Researcher: The target is a protein glutaminase domain-containing protein from Candidatus Dojkabacteria: MPEIGAIDPSELAFTEITNVFQRYISRQGNRIDPDGIACKQHAMHLLESLEKRTNVSRFAYGKVTKANPEGDNLKHKGGGVYNFHYFVIATIGEDRYVLDPYLANRIDIPIRYETYLETAYENPEAVIFSTPQIPQNSRRTILY

The starting nanobody, numbered sequentially along its chain, is: EVQLVESGGGLVQAGGSLRLSCVASGIDIEDNIMAWYRQPPGNERDWVATITNEDSVLADSVKGRFTVSRDNAKNTLYLQMNSLEPEDTATYYCWDDDYQIWGQGTLVTVSS

Modeller: All structures and outcomes here are computed predictions of the interface, not measurements.

Researcher: The first step makes E54N and S56F in the binder's CDR2. E54 forms a salt bridge with target R96, lies against F129, S130 and T131, and hydrogen-bonds to T131. S56 grazes target I128. True or false: these swaps would favor binding.

Modeller: False; they are predicted to disfavor it, so the start remains the parent. N54 keeps target F129 and S130 but loses R96 and T131, while F56 still only grazes I128. The lost contacts probably get too little compensation.

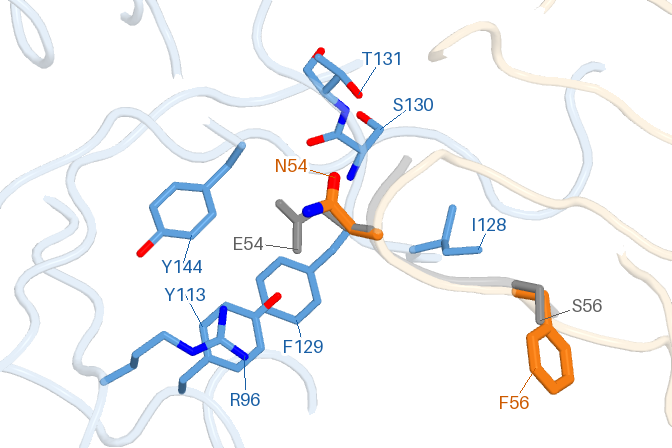
E54N and S56F, with old side chains gray, new ones orange and target residues, including R96, I128 and T131, blue. Only one of the repeated predictions is pictured each time, with dashes for its possible hydrogen bonds; the discussion ignores those that don't recur across predictions.

Researcher: Binder T52 rests on target I128, F129 and S130 and hydrogen-bonds to the F129 backbone. D55 leans on target I128, and E54 pairs with R96. Would T52S, E54Y and D55F disrupt binding?

Modeller: Yes, predicted binding is severely disrupted. No reliable pose emerges, so there are no new contacts to explain why.

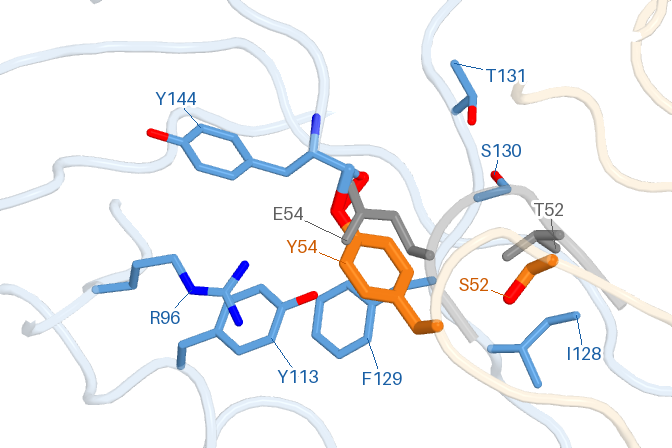
E54Y and T52S near target R96, I128, F129 and S130.

Researcher: Binder N53 hydrogen-bonds to the backbone and side chain of target T131, and D55 sits against I128. Tell me if N53D with D55G compromises binding.

Modeller: Yes, modelled binding is compromised. D53 preserves the bonds to target T131, but G55 hardly reaches I128. Lost packing or a floppier loop may be responsible, though the new charge at 53 could also matter.

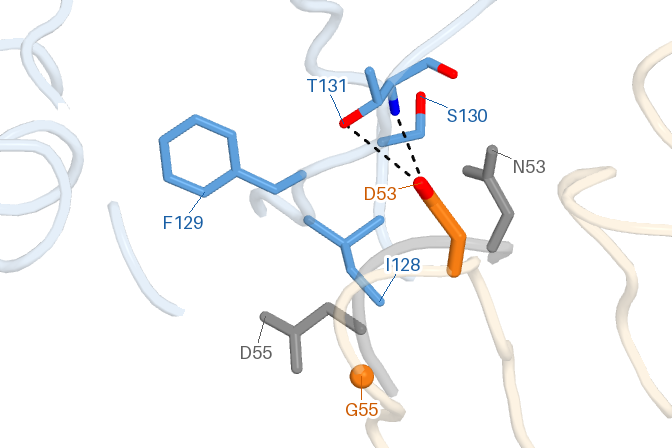
N53D and D55G beside target I128 through T131.

Researcher: T52V and N53K replace the binder residues bonded to target F129 and T131. Do they reduce how well the binder holds on?

Modeller: Yes, the predicted hold is greatly reduced, and the binder's placement is uncertain. Valine resembles threonine in shape but lacks its hydroxyl, which may cost the bond to target F129. The long lysine could also fit poorly.

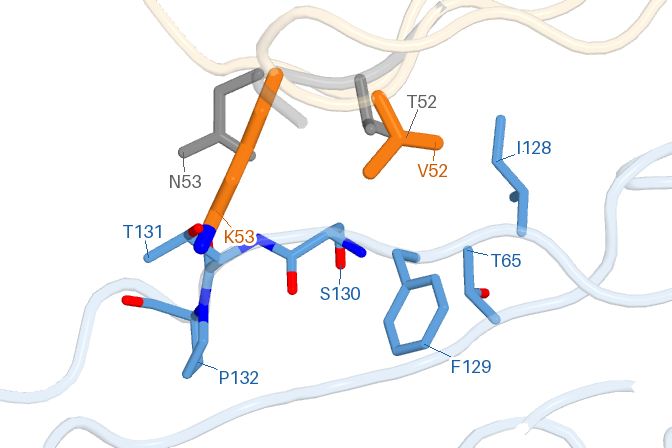
T52V and N53K laid onto the parent's pose, near target F129, S130 and T131.

Researcher: In CDR1, I33 contacts target T65, while V57 in CDR2 lies on target A67 and I128. Up, down, or flat: binding after I33L and V57P?

Modeller: About flat in the prediction, so the parent stays. L33 brushes target T65, K66, P69 and I128, and P57 keeps I128 but loses A67. Elsewhere, gains such as a hydrogen bond from binder D98 to target Q133 may offset reduced contact at binder T52 and N53.

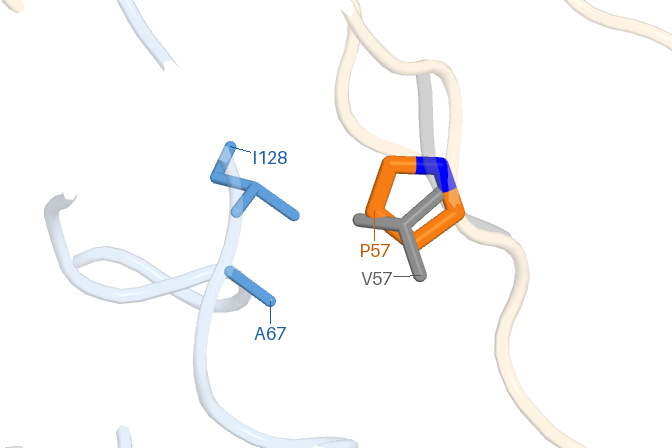
V57P beside target A67 and I128.

Researcher: S56 skims target I128, and V57 covers target A67 and I128. I'm worried S56T with V57K might wreck binding. Should I be?

Modeller: No, the pair is expected to enhance it, and this becomes the parent. K57 keeps valine's contacts and adds hydrogen bonds to the backbone of target P124 and V127. Lysine likely suits this spot because its carbon chain can pack while its amine reaches carbonyl oxygens. T56 remains peripheral, though neither swap is tested alone.

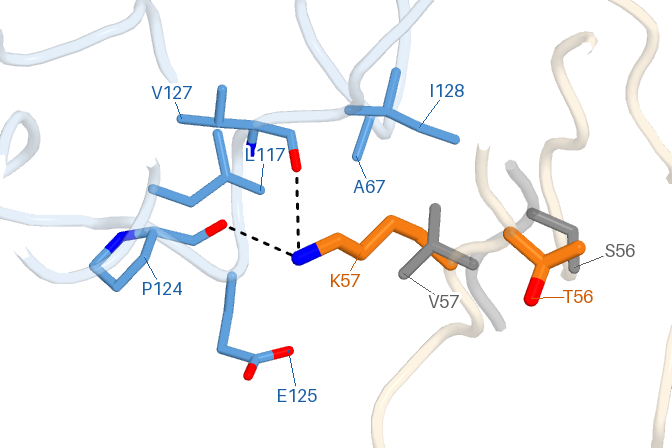
V57K and S56T with target A67, P124, V127 and I128.

Researcher: Now take T52L, E54N and K57F. In this parent, T52 bonds to target F129, E54 to target R96, Y113 and T131, and K57 to target P124 and V127. True or false: these swaps would favor binding.

Modeller: False; they strongly disfavor it in the prediction, leaving no dependable pose. Leucine and phenylalanine side chains cannot supply the hydrogen bonds to the target's backbone, which is one plausible cause.

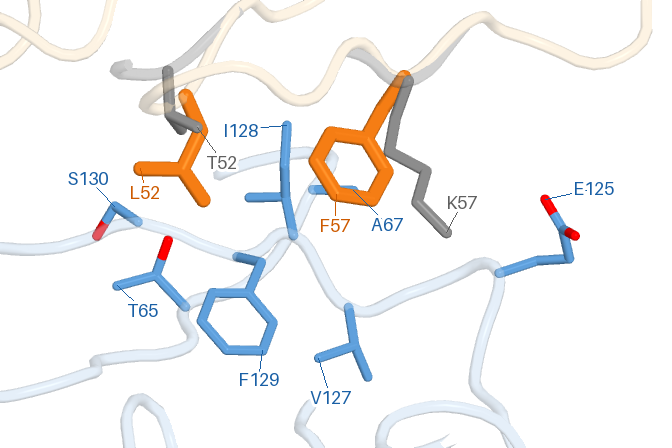
K57F and T52L laid onto the parent's pose, near target A67, V127, I128 and F129.

Researcher: Would T52S with K57F disrupt binding? Besides bonding to the target's backbone, both old residues press against its I128.

Modeller: Yes, computed binding is badly disrupted, with no trustworthy pose. Serine retains a hydroxyl and binder E54 is intact, yet that isn't enough. Threonine's missing methyl, the replacement of lysine, or both could be to blame.

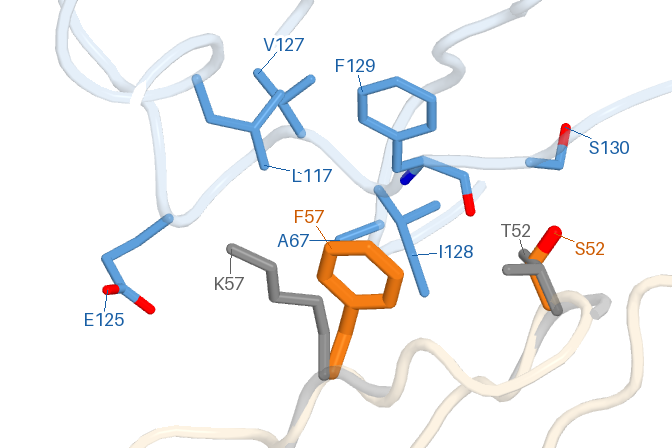
K57F and T52S laid onto the parent's pose, beside target V127, I128 and F129.

Researcher: E54 has its salt bridge to target R96 and bonds to Y113 and T131, whereas D55 just leans on target I128. Tell me if E54I with D55E compromises binding.

Modeller: It doesn't; it strengthens predicted binding, and both swaps carry forward. I54 gives up those polar contacts but stays against target F129 and S130. E55 lies along target I128 and F129 and gains a hydrogen bond to the F129 backbone. Glutamate's extra reach and a nonpolar neighbor for F129 may outweigh the losses, which include binder N53's bonds to target T131. In this combination, the salt bridge is dispensable.

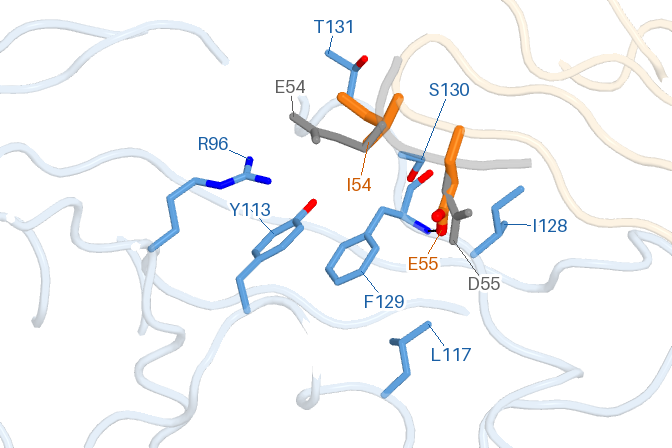
E54I and D55E with target R96, I128, F129 and S130.

Researcher: T52 still bonds to the backbone of target F129, and I54 rests on F129 and S130. Do T52L and I54T loosen the binder's hold?

Modeller: Yes, the expected hold is far weaker. Without a settled pose the cause is uncertain, but leucine again removes the hydroxyl at 52 and adds bulk, while threonine offers less nonpolar surface at 54.

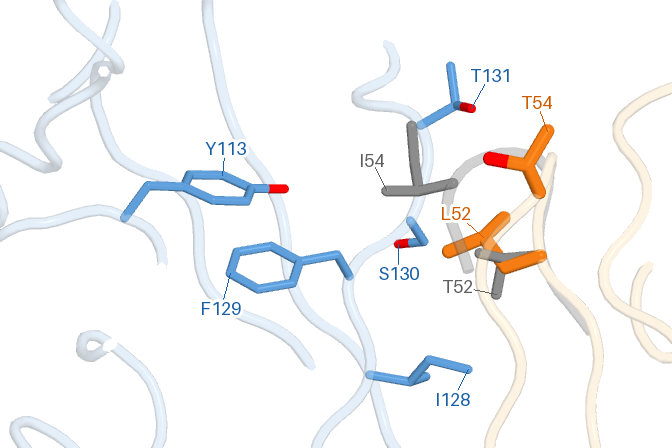
T52L and I54T laid onto the parent's pose, near target I128, F129 and S130.

Researcher: E55 and K57 both touch target I128 and bond to the nearby backbone. Up, down, or flat: binding after E55L and K57A?

Modeller: Sharply down in the prediction, and the binder can't be placed reliably. Neither new side chain can hydrogen-bond, and alanine has little reach, so the links to target F129, P124 and V127 are probably lost.

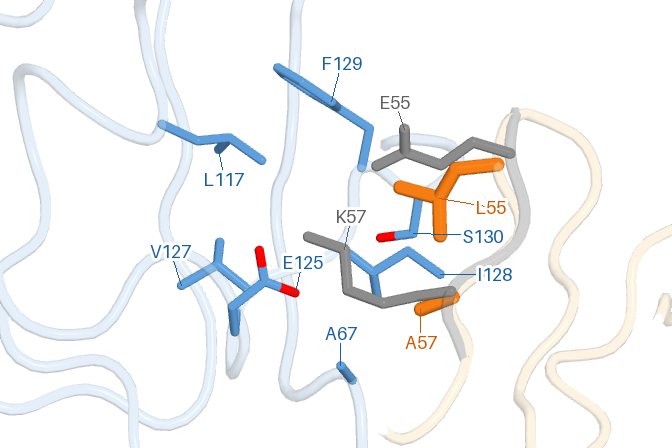
K57A and E55L laid onto the parent's pose, with target A67, V127, I128 and F129.

Researcher: I33 now only brushes target T65 and S130. In CDR3, D97 sits on target P69, and Y99 has no consistent partner. Should I worry that I33L, D97N and Y99N might wreck binding?

Modeller: No, they are predicted to enhance it, giving a new parent. L33 lightly touches target T65, K66, P69 and I128, N97 stays on P69, and N99 has no lasting contact. These small changes don't explain the gain or single out a swap.

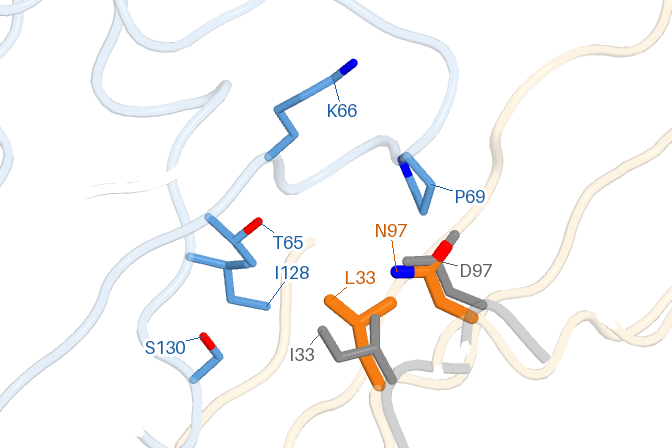
I33L and D97N near target T65, K66, P69 and I128.

Researcher: D31 grazes target T131, L33 has those light contacts, and N97 rests on target P69. True or false: D31Y, L33W and N97M would favor binding relative to the parent.

Modeller: False; modelled binding is much worse. W33 settles against target T65 and P69, but neither Y31 nor M97 keeps a steady contact. The large ring may fail to make up for what positions 31 and 97 lose.

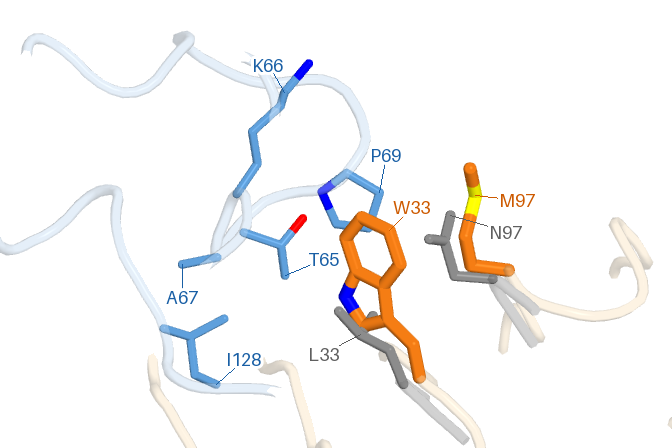
L33W and N97M beside target T65 and P69.

Researcher: Would D31E, L33I and I54K disrupt binding? D31 and L33 touch the target only lightly, while I54 lies against its F129 and S130.

Modeller: Yes, predicted binding is heavily disrupted. E31 and I33 make only glancing contacts, and K54 keeps target F129 and S130 while adding Y144, so contacts alone don't explain it. A positive charge near target R96 might be unfavorable.

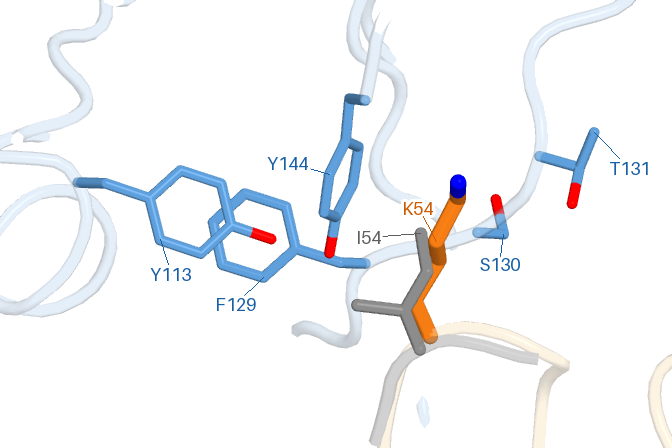
I54K with target F129, S130 and Y144.

Researcher: I54 and E55 both lie on target F129, with E55 bonded to its backbone, and N97 meets target P69. Tell me if I54V, E55W and N97Y compromise binding.

Modeller: Yes, computed binding is severely compromised, with no credible pose. Bulky rings at 55 and 97 may fit poorly, and glutamate's hydrogen bond is probably lost, but the effects can't be separated.

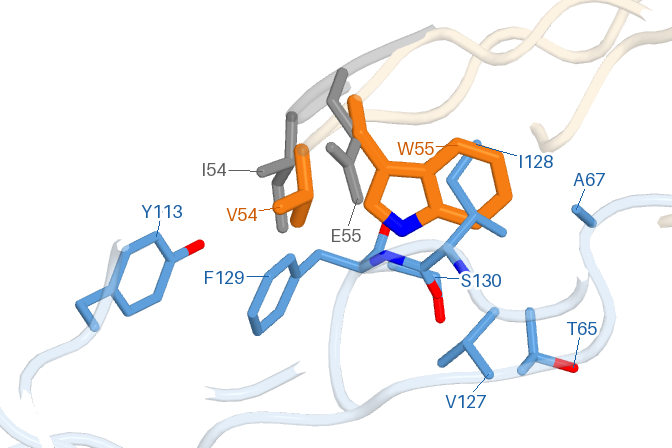
I54V and E55W laid onto the parent's pose, near target I128, F129 and S130.

Researcher: D31 skims target T131, and W95 skims target P69. T52 spans target I128 through S130, bonding to F129. Do D31E, T52G and W95Y reduce the hold?

Modeller: Yes, the predicted hold is much reduced, so the parent stands. E31 gains a backbone hydrogen bond with target T131, and Y95 packs against P69. However, G52 scarcely reaches target I128, binder T50 loses I128, and I54 loses F129 and S130. This suggests that threonine at 52 helps seat the surrounding loop.

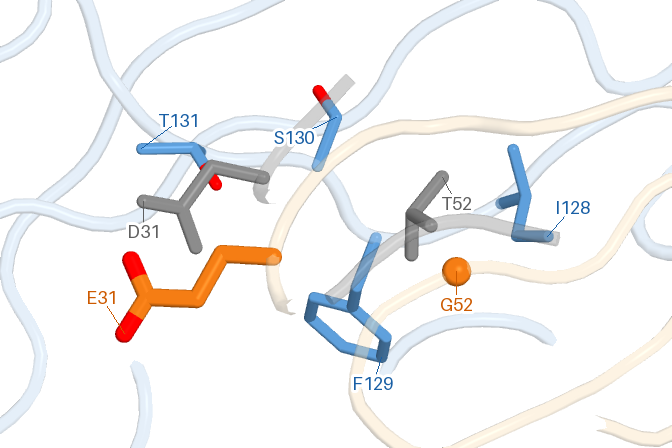
T52G and D31E beside target I128 through T131.

Researcher: Which design comes out best overall?

Modeller: The one carrying I33L, E54I, D55E, S56T, V57K, D97N and Y99N. It is predicted to bind far better than the start, with a confidently modelled interface: EVQLVESGGGLVQAGGSLRLSCVASGIDIEDNLMAWYRQPPGNERDWVATITNIETKLADSVKGRFTVSRDNAKNTLYLQMNSLEPEDTATYYCWDNDNQIWGQGTLVTVSS

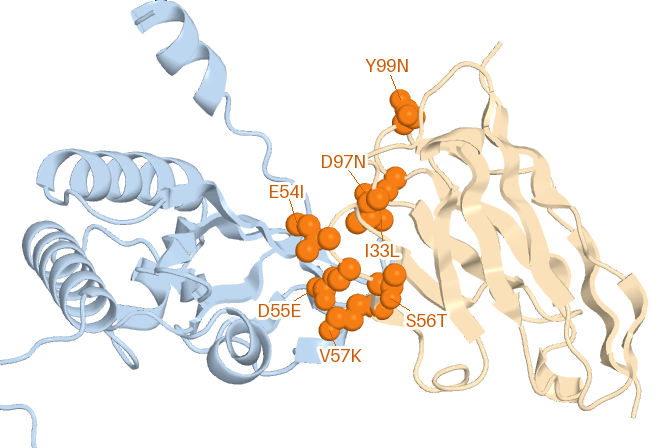
The whole final complex, with the target pale blue, the binder pale orange and side chains that differ from the start as orange spheres.

Researcher: What does this target want from a binder?

Modeller: The predictions favor a CDR2 that covers target I128, F129 and S130 while hydrogen-bonding to the target's backbone. That means a small, hydroxyl-bearing threonine at binder position 52, nonpolar isoleucine at 54 paired with the longer glutamate at 55, and lysine at 57 to reach target P124 and V127.

Around them, binder Y37, W47 and T50 engage the target loop at A67, N68 and E70, and N97 rests on its P69. Binder R45 and K63 form salt bridges with target E70 and E125, respectively. Of these supporting positions only 97 is varied, so the case for the others rests on modelled contacts.

The predictions argue against replacing T52, stripping the polar groups from 55 and 57, placing lysine at 54, or adding large rings at 33, 55 and 97. Each warning comes from combined swaps, and the most consistent is at 52, where every step that replaces threonine is predicted to bind far worse.